# Nanobody designs against a bacterial plasmid stabilization protein

Target, plasmid stabilization protein: MGKFDIVVRPAARQDLKAIYNWISERASPAIAITYVRRIQSSYDALSDFPERGTRRDHLMTGLRTFGIDRRVTIAFRIDGSSVVILRILYGGRDLEGAIAEEKD

Starting nanobody, numbered sequentially: QVQLVESGGGLVQAGGTLKLSCAASGSISGILRMAWYRQAPGKQRELVASITSSGSTRYADSVKGRFTISKDNAENTLYLRMNSLKPEDTAVYYCKALDIILFGVEYYWGQGTQVTVSS

All structures here are computed, so every binding effect is a prediction, not a measurement.

## Gly30Leu/Leu32Phe/Ile100Ala/Leu102Tyr

Following Gly30Leu/Leu32Phe/Ile100Ala/Leu102Tyr in CDR1 and CDR3, predicted binding is reduced. Neither this design nor the starting nanobody docks reliably, so contacts cannot explain the difference. The starting nanobody remains the reference, on which the next changes are made.

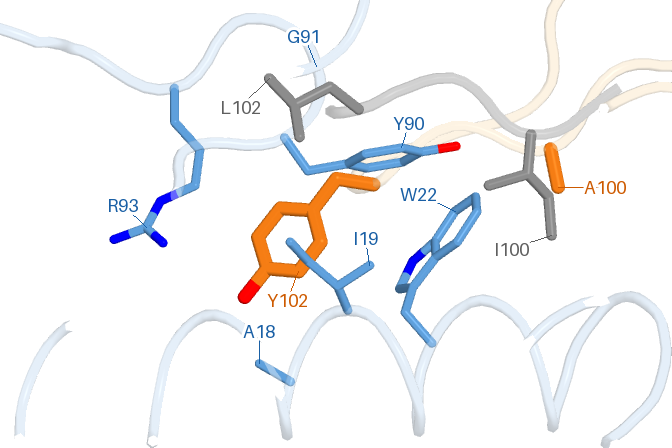
Leu102Tyr/Ile100Ala near target Trp22, Tyr90 and Arg93, with the old binder overlaid on the new pose (old side chains gray, new orange, target blue). Only one of the repeated predictions is pictured each time, with dashes for its possible hydrogen bonds; the text follows the consensus of the predictions, so the two can differ.

## Gly30Tyr/Ser56Tyr/Asp99Glu/Val105Phe

Modelling of Gly30Tyr/Ser56Tyr/Asp99Glu/Val105Phe indicates impaired binding. With an aromatic ring added to each CDR, the nanobody still has no dependable placement, and the changes are dropped.

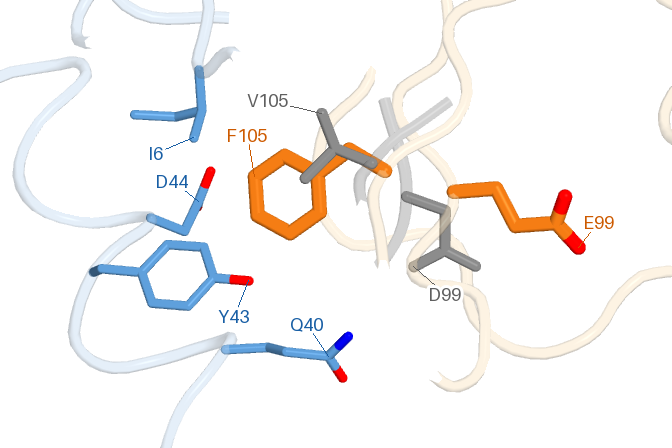
Val105Phe/Asp99Glu near target Ile6, Gln40, Tyr43 and Asp44, with the old binder overlaid on the new pose.

## Leu102Val/Phe103Leu

Predicted engagement by the Leu102Val/Phe103Leu design intensifies greatly, and it becomes the reference. A defined interface appears: CDR3 Val102 rests against target strand residues Ile6 and Val8 and forms a backbone hydrogen bond to target Tyr43. Binder Leu103 meets Tyr43 and Asp44 on a target helix. The smaller hydrophobic side chains probably fit better between strand and helix, though neither change can be credited alone.

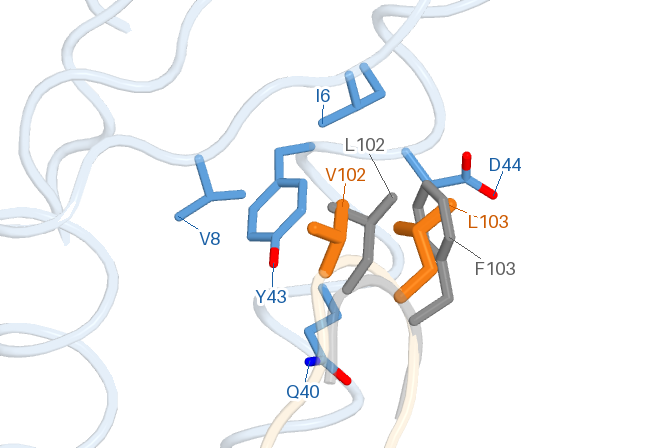
Leu102Val/Phe103Leu beside target Ile6, Val8, Tyr43 and Asp44.

## Ile31His/Tyr107Phe

After Ile31His/Tyr107Phe, computed binding falls sharply, so the reference stands. CDR1 position 31 loses a glancing contact with target Lys17, while CDR3 position 107, without its hydroxyl, lies more fully against target Ile33. These small shifts do not explain so large a loss.

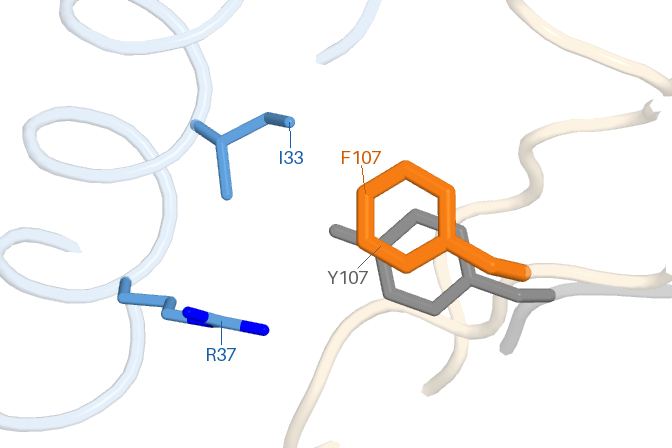
Tyr107Phe beside target Ile33 and Arg37.

## Gly30Asp/Ile100Leu

The model gives Gly30Asp/Ile100Leu improved binding, and both changes are kept. Binder Gly30 offers only a backbone hydrogen bond to target Lys17, whereas Asp30 forms salt bridges with target Arg13 and Lys17. Binder Leu100 retains target Leu16 but gives up the isoleucine's contacts with Lys17 and Val36. Elsewhere, binder Ser54 gains a hydrogen bond to target Glu25, and binder Asp99 loses its bridge to Lys17. Matching an acid to this basic patch plausibly contributes.

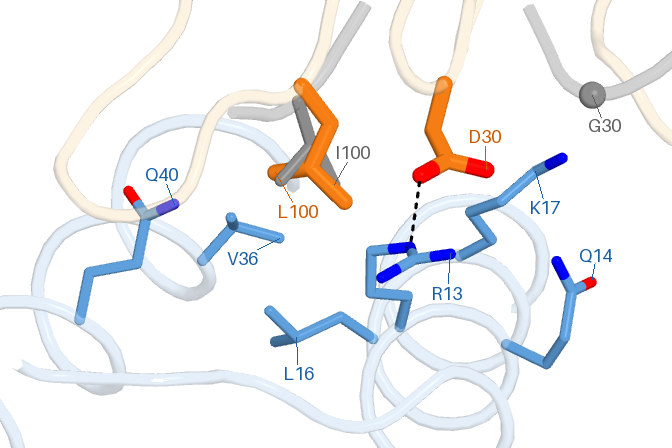
Ile100Leu/Gly30Asp beside target Arg13, Leu16, Lys17 and Val36.

## Asp30His/Leu32Ile/Arg33Tyr/Ser56Gly

Expected engagement wanes with Asp30His/Leu32Ile/Arg33Tyr/Ser56Gly, which is set aside. Binder His30 hydrogen-bonds to target Arg13, but the aspartate's salt bridges disappear. Binder positions 32 and 33 keep their partners, and CDR2 Gly56 and Thr52 gain hydrogen bonds to target Glu25. The lost charge pairing may outweigh these additions.

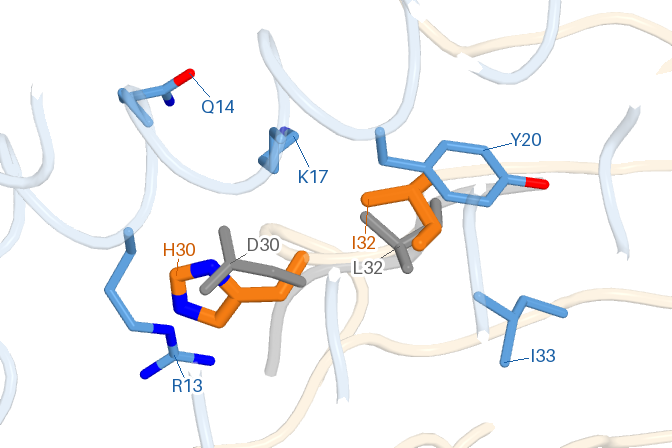
Leu32Ile/Asp30His beside target Arg13, Lys17 and Tyr20.

## Leu32Ile/Ser54Tyr

Following Leu32Ile/Ser54Tyr, predicted binding is much reduced, and the reference holds. Binder Ile32 still touches target Lys17 and Tyr20. In CDR2, Tyr54 meets target Ala18 instead of Asn21 and Glu25, and neighbouring Ser53 loses its hydrogen bond to target Asn21. The ring may be too bulky for this polar spot.

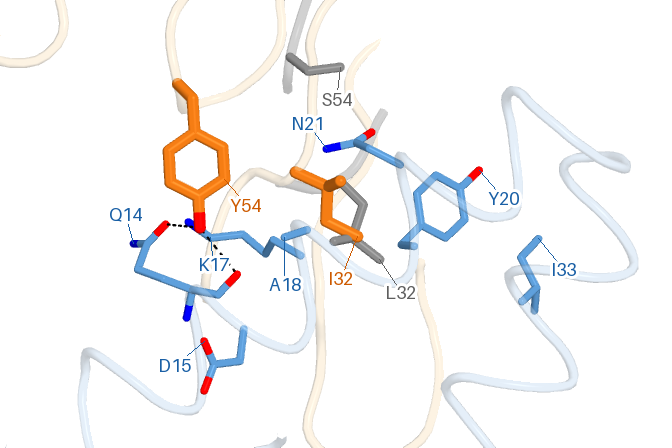
Leu32Ile/Ser54Tyr beside target Lys17, Ala18, Tyr20 and Asn21.

## Leu32Asn/Leu103Glu

Modelling shows severely impaired binding for Leu32Asn/Leu103Glu, which no longer docks convincingly and is discarded. In the reference, these leucines cover target Lys17 and Tyr20, and target Tyr43 and Asp44, respectively. Polar replacements probably suit the tyrosine rings poorly, and binder Glu103 could repel target Asp44.

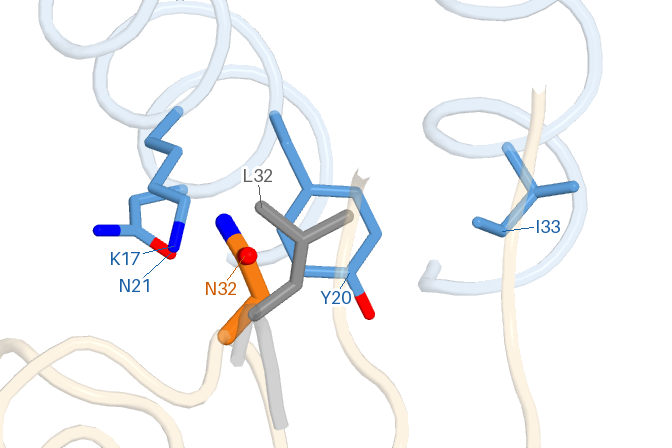
Leu32Asn with target Lys17, Tyr20 and Asn21.

## Leu103Ile/Val105Ile

Computed engagement strengthens with Leu103Ile/Val105Ile, making it the reference. Binder Ile103 keeps target Tyr43 and Asp44, while the larger Ile105 reaches target Val36 as well as Ile33. Binder Ser29 gains a hydrogen bond to target Arg13, and binder Leu98 leaves target Tyr20. Fuller coverage of the hydrophobic helix face is one possible explanation.

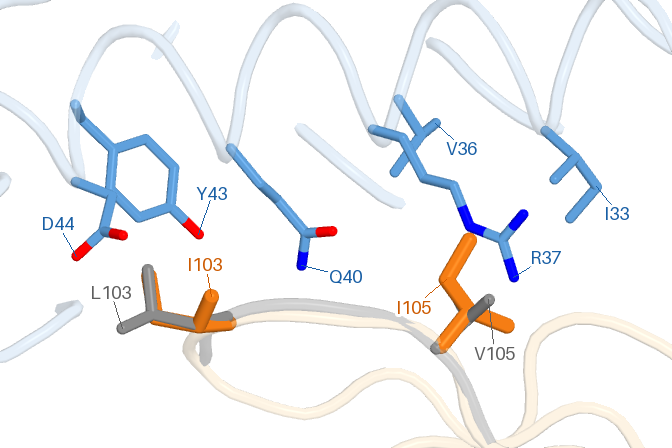
Leu103Ile/Val105Ile beside target Ile33, Val36, Tyr43 and Asp44.

## Ile31Met/Arg33Asn/Ile101Glu/Glu106Arg

After Ile31Met/Arg33Asn/Ile101Glu/Glu106Arg, predicted binding is enhanced, and all four changes carry forward. The shorter binder Asn33 gives up target Pro29 but adds a hydrogen bond to target Tyr20. Binder Glu101 preserves a backbone bond to target Gln40, while Met31 and Arg106 have no lasting partner.

Binder Arg58 now bonds to the backbone of target Ala27, and target Arg13 gains a salt bridge from binder Asp99 and packing from Leu100. Some contacts lapse, including the hydrogen bonds from binder Ser29 to target Arg13 and binder Val102 to target Gln40. No single change can be assigned the gain.

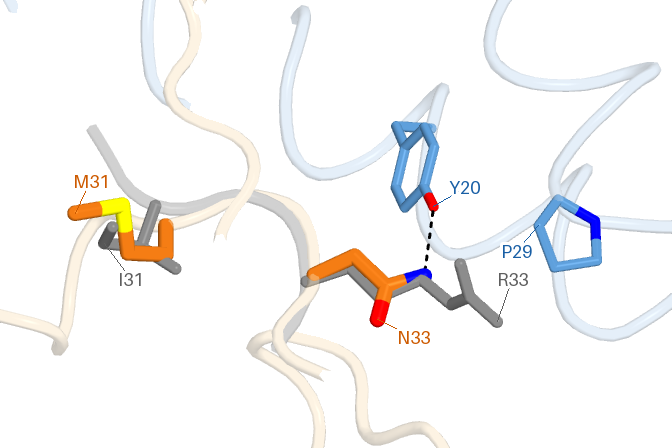
Arg33Asn/Ile31Met with target Tyr20 and Pro29.

## Ser54Asn/Leu98Val/Leu100Phe/Ile105Met

The model reports greatly impaired binding for Ser54Asn/Leu98Val/Leu100Phe/Ile105Met, leaving the reference in place. The shortened binder Val98 no longer reaches target Ile33, and binder Asn33 loses its hydrogen bond to target Tyr20. These losses may matter more than the new contacts from binder Phe100 to target Lys17 and binder Asn54 to target Glu25. Binder Met105 touches target Ile33 and Arg37, as the reference isoleucine now does.

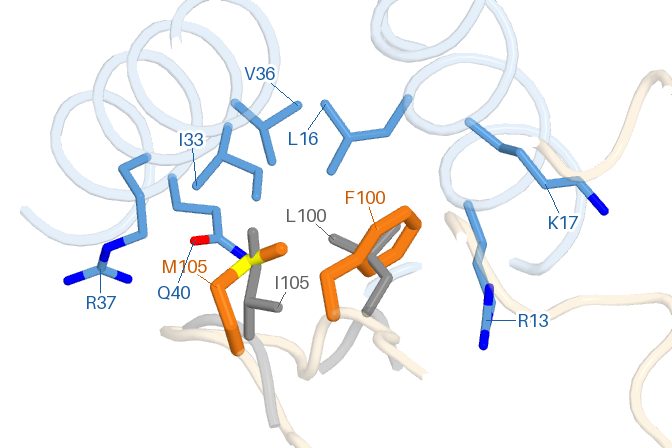
Leu100Phe/Ile105Met beside target Arg13, Leu16, Ile33 and Arg37.

## Leu32Met/Leu100Asn

Predicted engagement by Leu32Met/Leu100Asn wanes steeply, and the design, lacking a reliable orientation, is dropped. Reference Leu32 lies against target Lys17 and Tyr20, and Leu100 against target Arg13 and Leu16. An amide is probably a poor partner for Leu16, although the methionine may share responsibility.

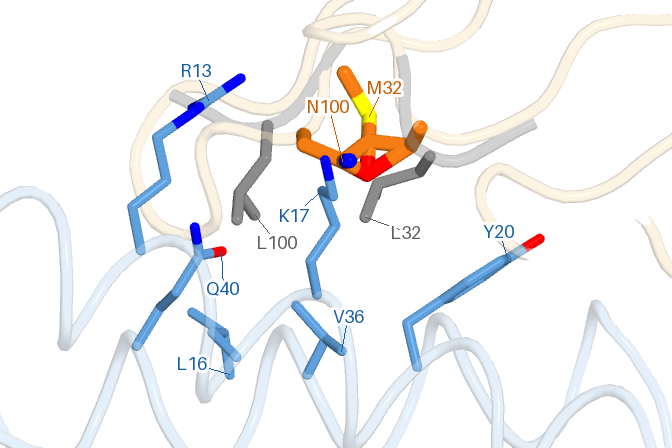
Leu100Asn/Leu32Met overlaid on the earlier pose, near target Arg13, Leu16, Lys17 and Tyr20.

## Ser54Asp/Leu98Phe/Glu101Gly/Ile105Pro

Following Ser54Asp/Leu98Phe/Glu101Gly/Ile105Pro, expected binding is far weaker and placement becomes uncertain, so the reference stays. Glycine and proline may distort the CDR3 stretch that meets target Ile33, Arg37 and Gln40. Binder Phe98 could also crowd target Ile33, and binder Asp54 could repel target Glu25.

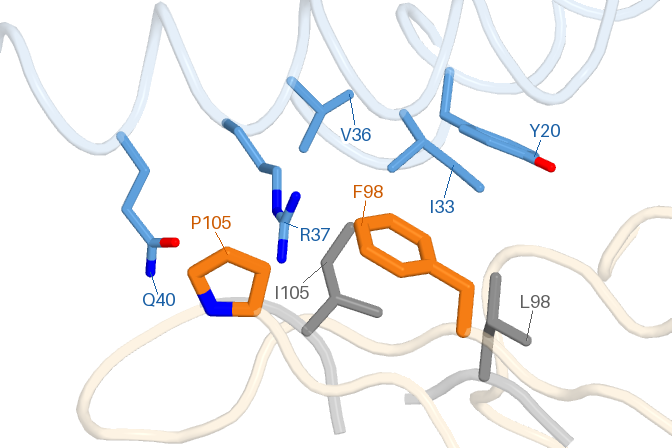
Ile105Pro/Leu98Phe with target Tyr20, Ile33 and Arg37.

## Leu32Met/Ile103Met

Modelling of Leu32Met/Ile103Met gives strongly impaired binding, and neither change is kept. Binder Met32 holds target Tyr20 but loses Lys17, and binder Ser54 leaves target Asn21. Binder Met103 adds target Gln40 to its partners, and binder Val102 regains its backbone bond there. Contacts explain the drop only partly; flexible methionines may cost more to hold still than branched side chains.

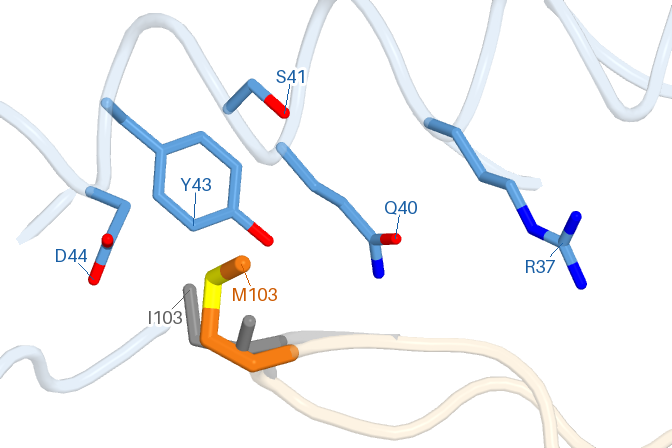
Ile103Met beside target Gln40, Tyr43 and Asp44.

## Asp30Pro/Glu101Ser

Computed engagement fades sharply with Asp30Pro/Glu101Ser, which yields no trustworthy complex and is discarded. Reference Asp30 makes a salt bridge to target Lys17 and a backbone bond to target Arg13; proline removes the charge and constrains the backbone. Binder position 101 binds target Gln40 through its backbone, so the serine's role is less clear.

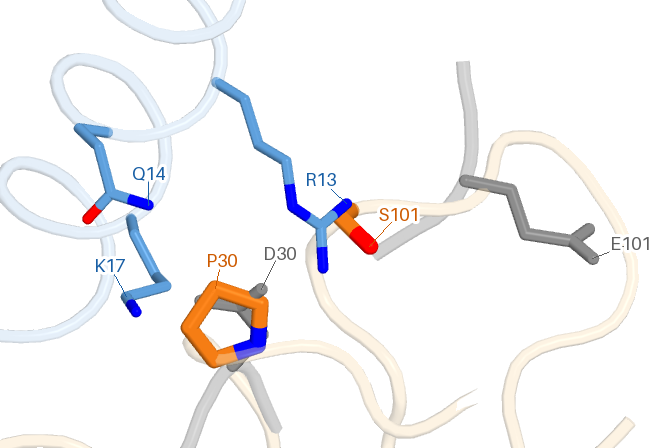
Asp30Pro/Glu101Ser overlaid on the earlier pose, near target Arg13, Gln14 and Lys17.

## Ser54Asn/Gly104Ser

After Ser54Asn/Gly104Ser, predicted binding is essentially unaltered, and the reference is retained. Binder Asn54 keeps target Asn21 and adds a hydrogen bond to Glu25, while binder Ser104 preserves the backbone bond to target Gln40. Binder Ile103 loses target Tyr43, and Ile105 trades target Arg37 for Val36. Gains and losses appear to balance, suggesting that Asn54 is not the main fault in the earlier design containing it.

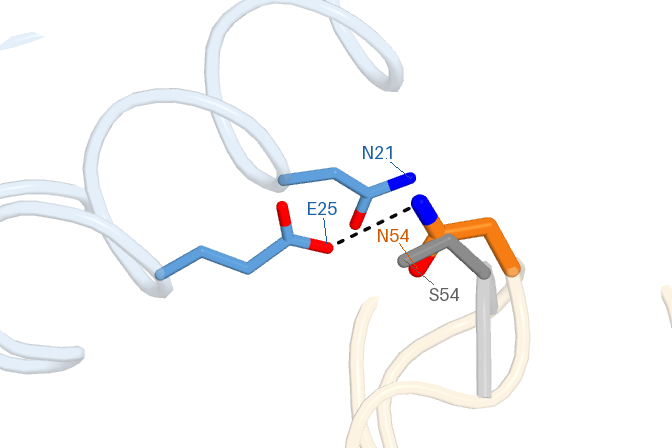
Ser54Asn beside target Asn21 and Glu25.

## Ser29Asp/Asn33Thr/Asp99Asn/Leu100Ser

The model indicates impaired binding for Ser29Asp/Asn33Thr/Asp99Asn/Leu100Ser, which is not adopted. Neutral binder Asn99 loses the salt bridge to target Arg13, and binder Ser100 exchanges contact with target Arg13 and Leu16 for a hydrogen bond to Gln40. The hydrogen bonds from binder positions 33 and 58 to target Tyr20 and Ala27 also vanish. A backbone bond from binder Asp29 to target Lys17 apparently cannot compensate.

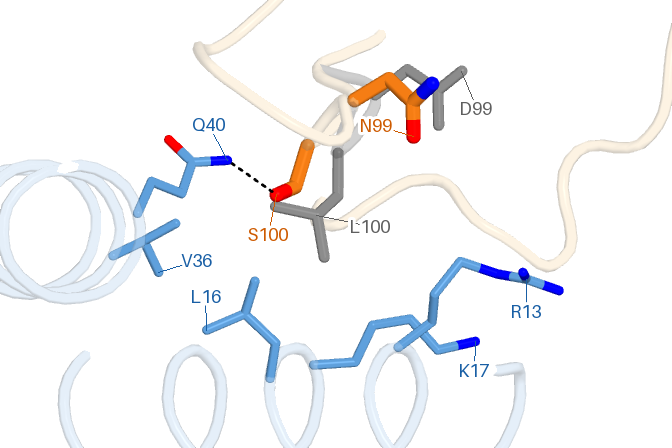
Leu100Ser/Asp99Asn beside target Arg13, Leu16 and Gln40.

## What the target asks of a binder

The best design is Gly30Asp/Ile31Met/Arg33Asn/Ile100Leu/Ile101Glu/Leu102Val/Phe103Ile/Val105Ile/Glu106Arg. Its interface is confidently modelled, and it is predicted to bind far better than the starting nanobody.

Final sequence: QVQLVESGGGLVQAGGTLKLSCAASGSISDMLNMAWYRQAPGKQRELVASITSSGSTRYADSVKGRFTISKDNAENTLYLRMNSLKPEDTAVYYCKALDLEVIGIRYYWGQGTQVTVSS

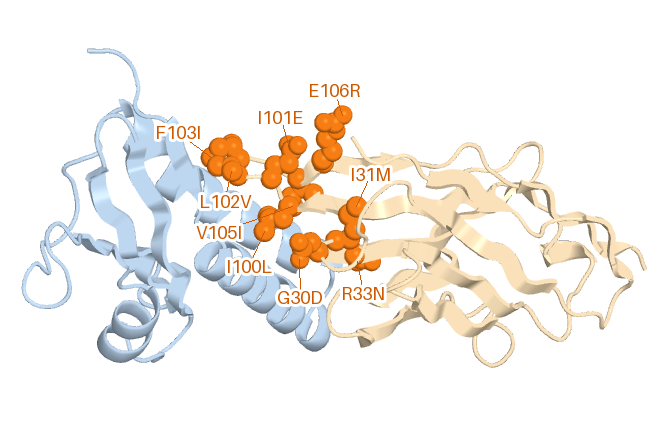
The final complex, with the target pale blue, the binder pale orange and side chains that differ from the start as orange spheres.

The predictions favor branched aliphatic side chains in CDR3, most clearly the compact pair at 102 and 103, facing target Ile6, Val8, Tyr43 and Asp44. Binder Leu98 and Ile105 cover target Ile33, Leu100 covers target Leu16, and the loop backbone bonds to target Gln40.

They also favor acids at binder positions 30 and 99, opposite target Lys17 and Arg13, with binder Leu32 and Asn33 against target Tyr20. Small polar residues at binder positions 53 and 54 suit target Asn21, while binder Arg58 holds the target backbone at Ser24 and Ala27.

The predictions disfavor removing those acids, replacing Leu32, or introducing polar residues at 100 or 103, methionine at 103, tyrosine at 54 or proline in the contact loops. Each caution comes from designs with several changes, so individual effects remain inferred.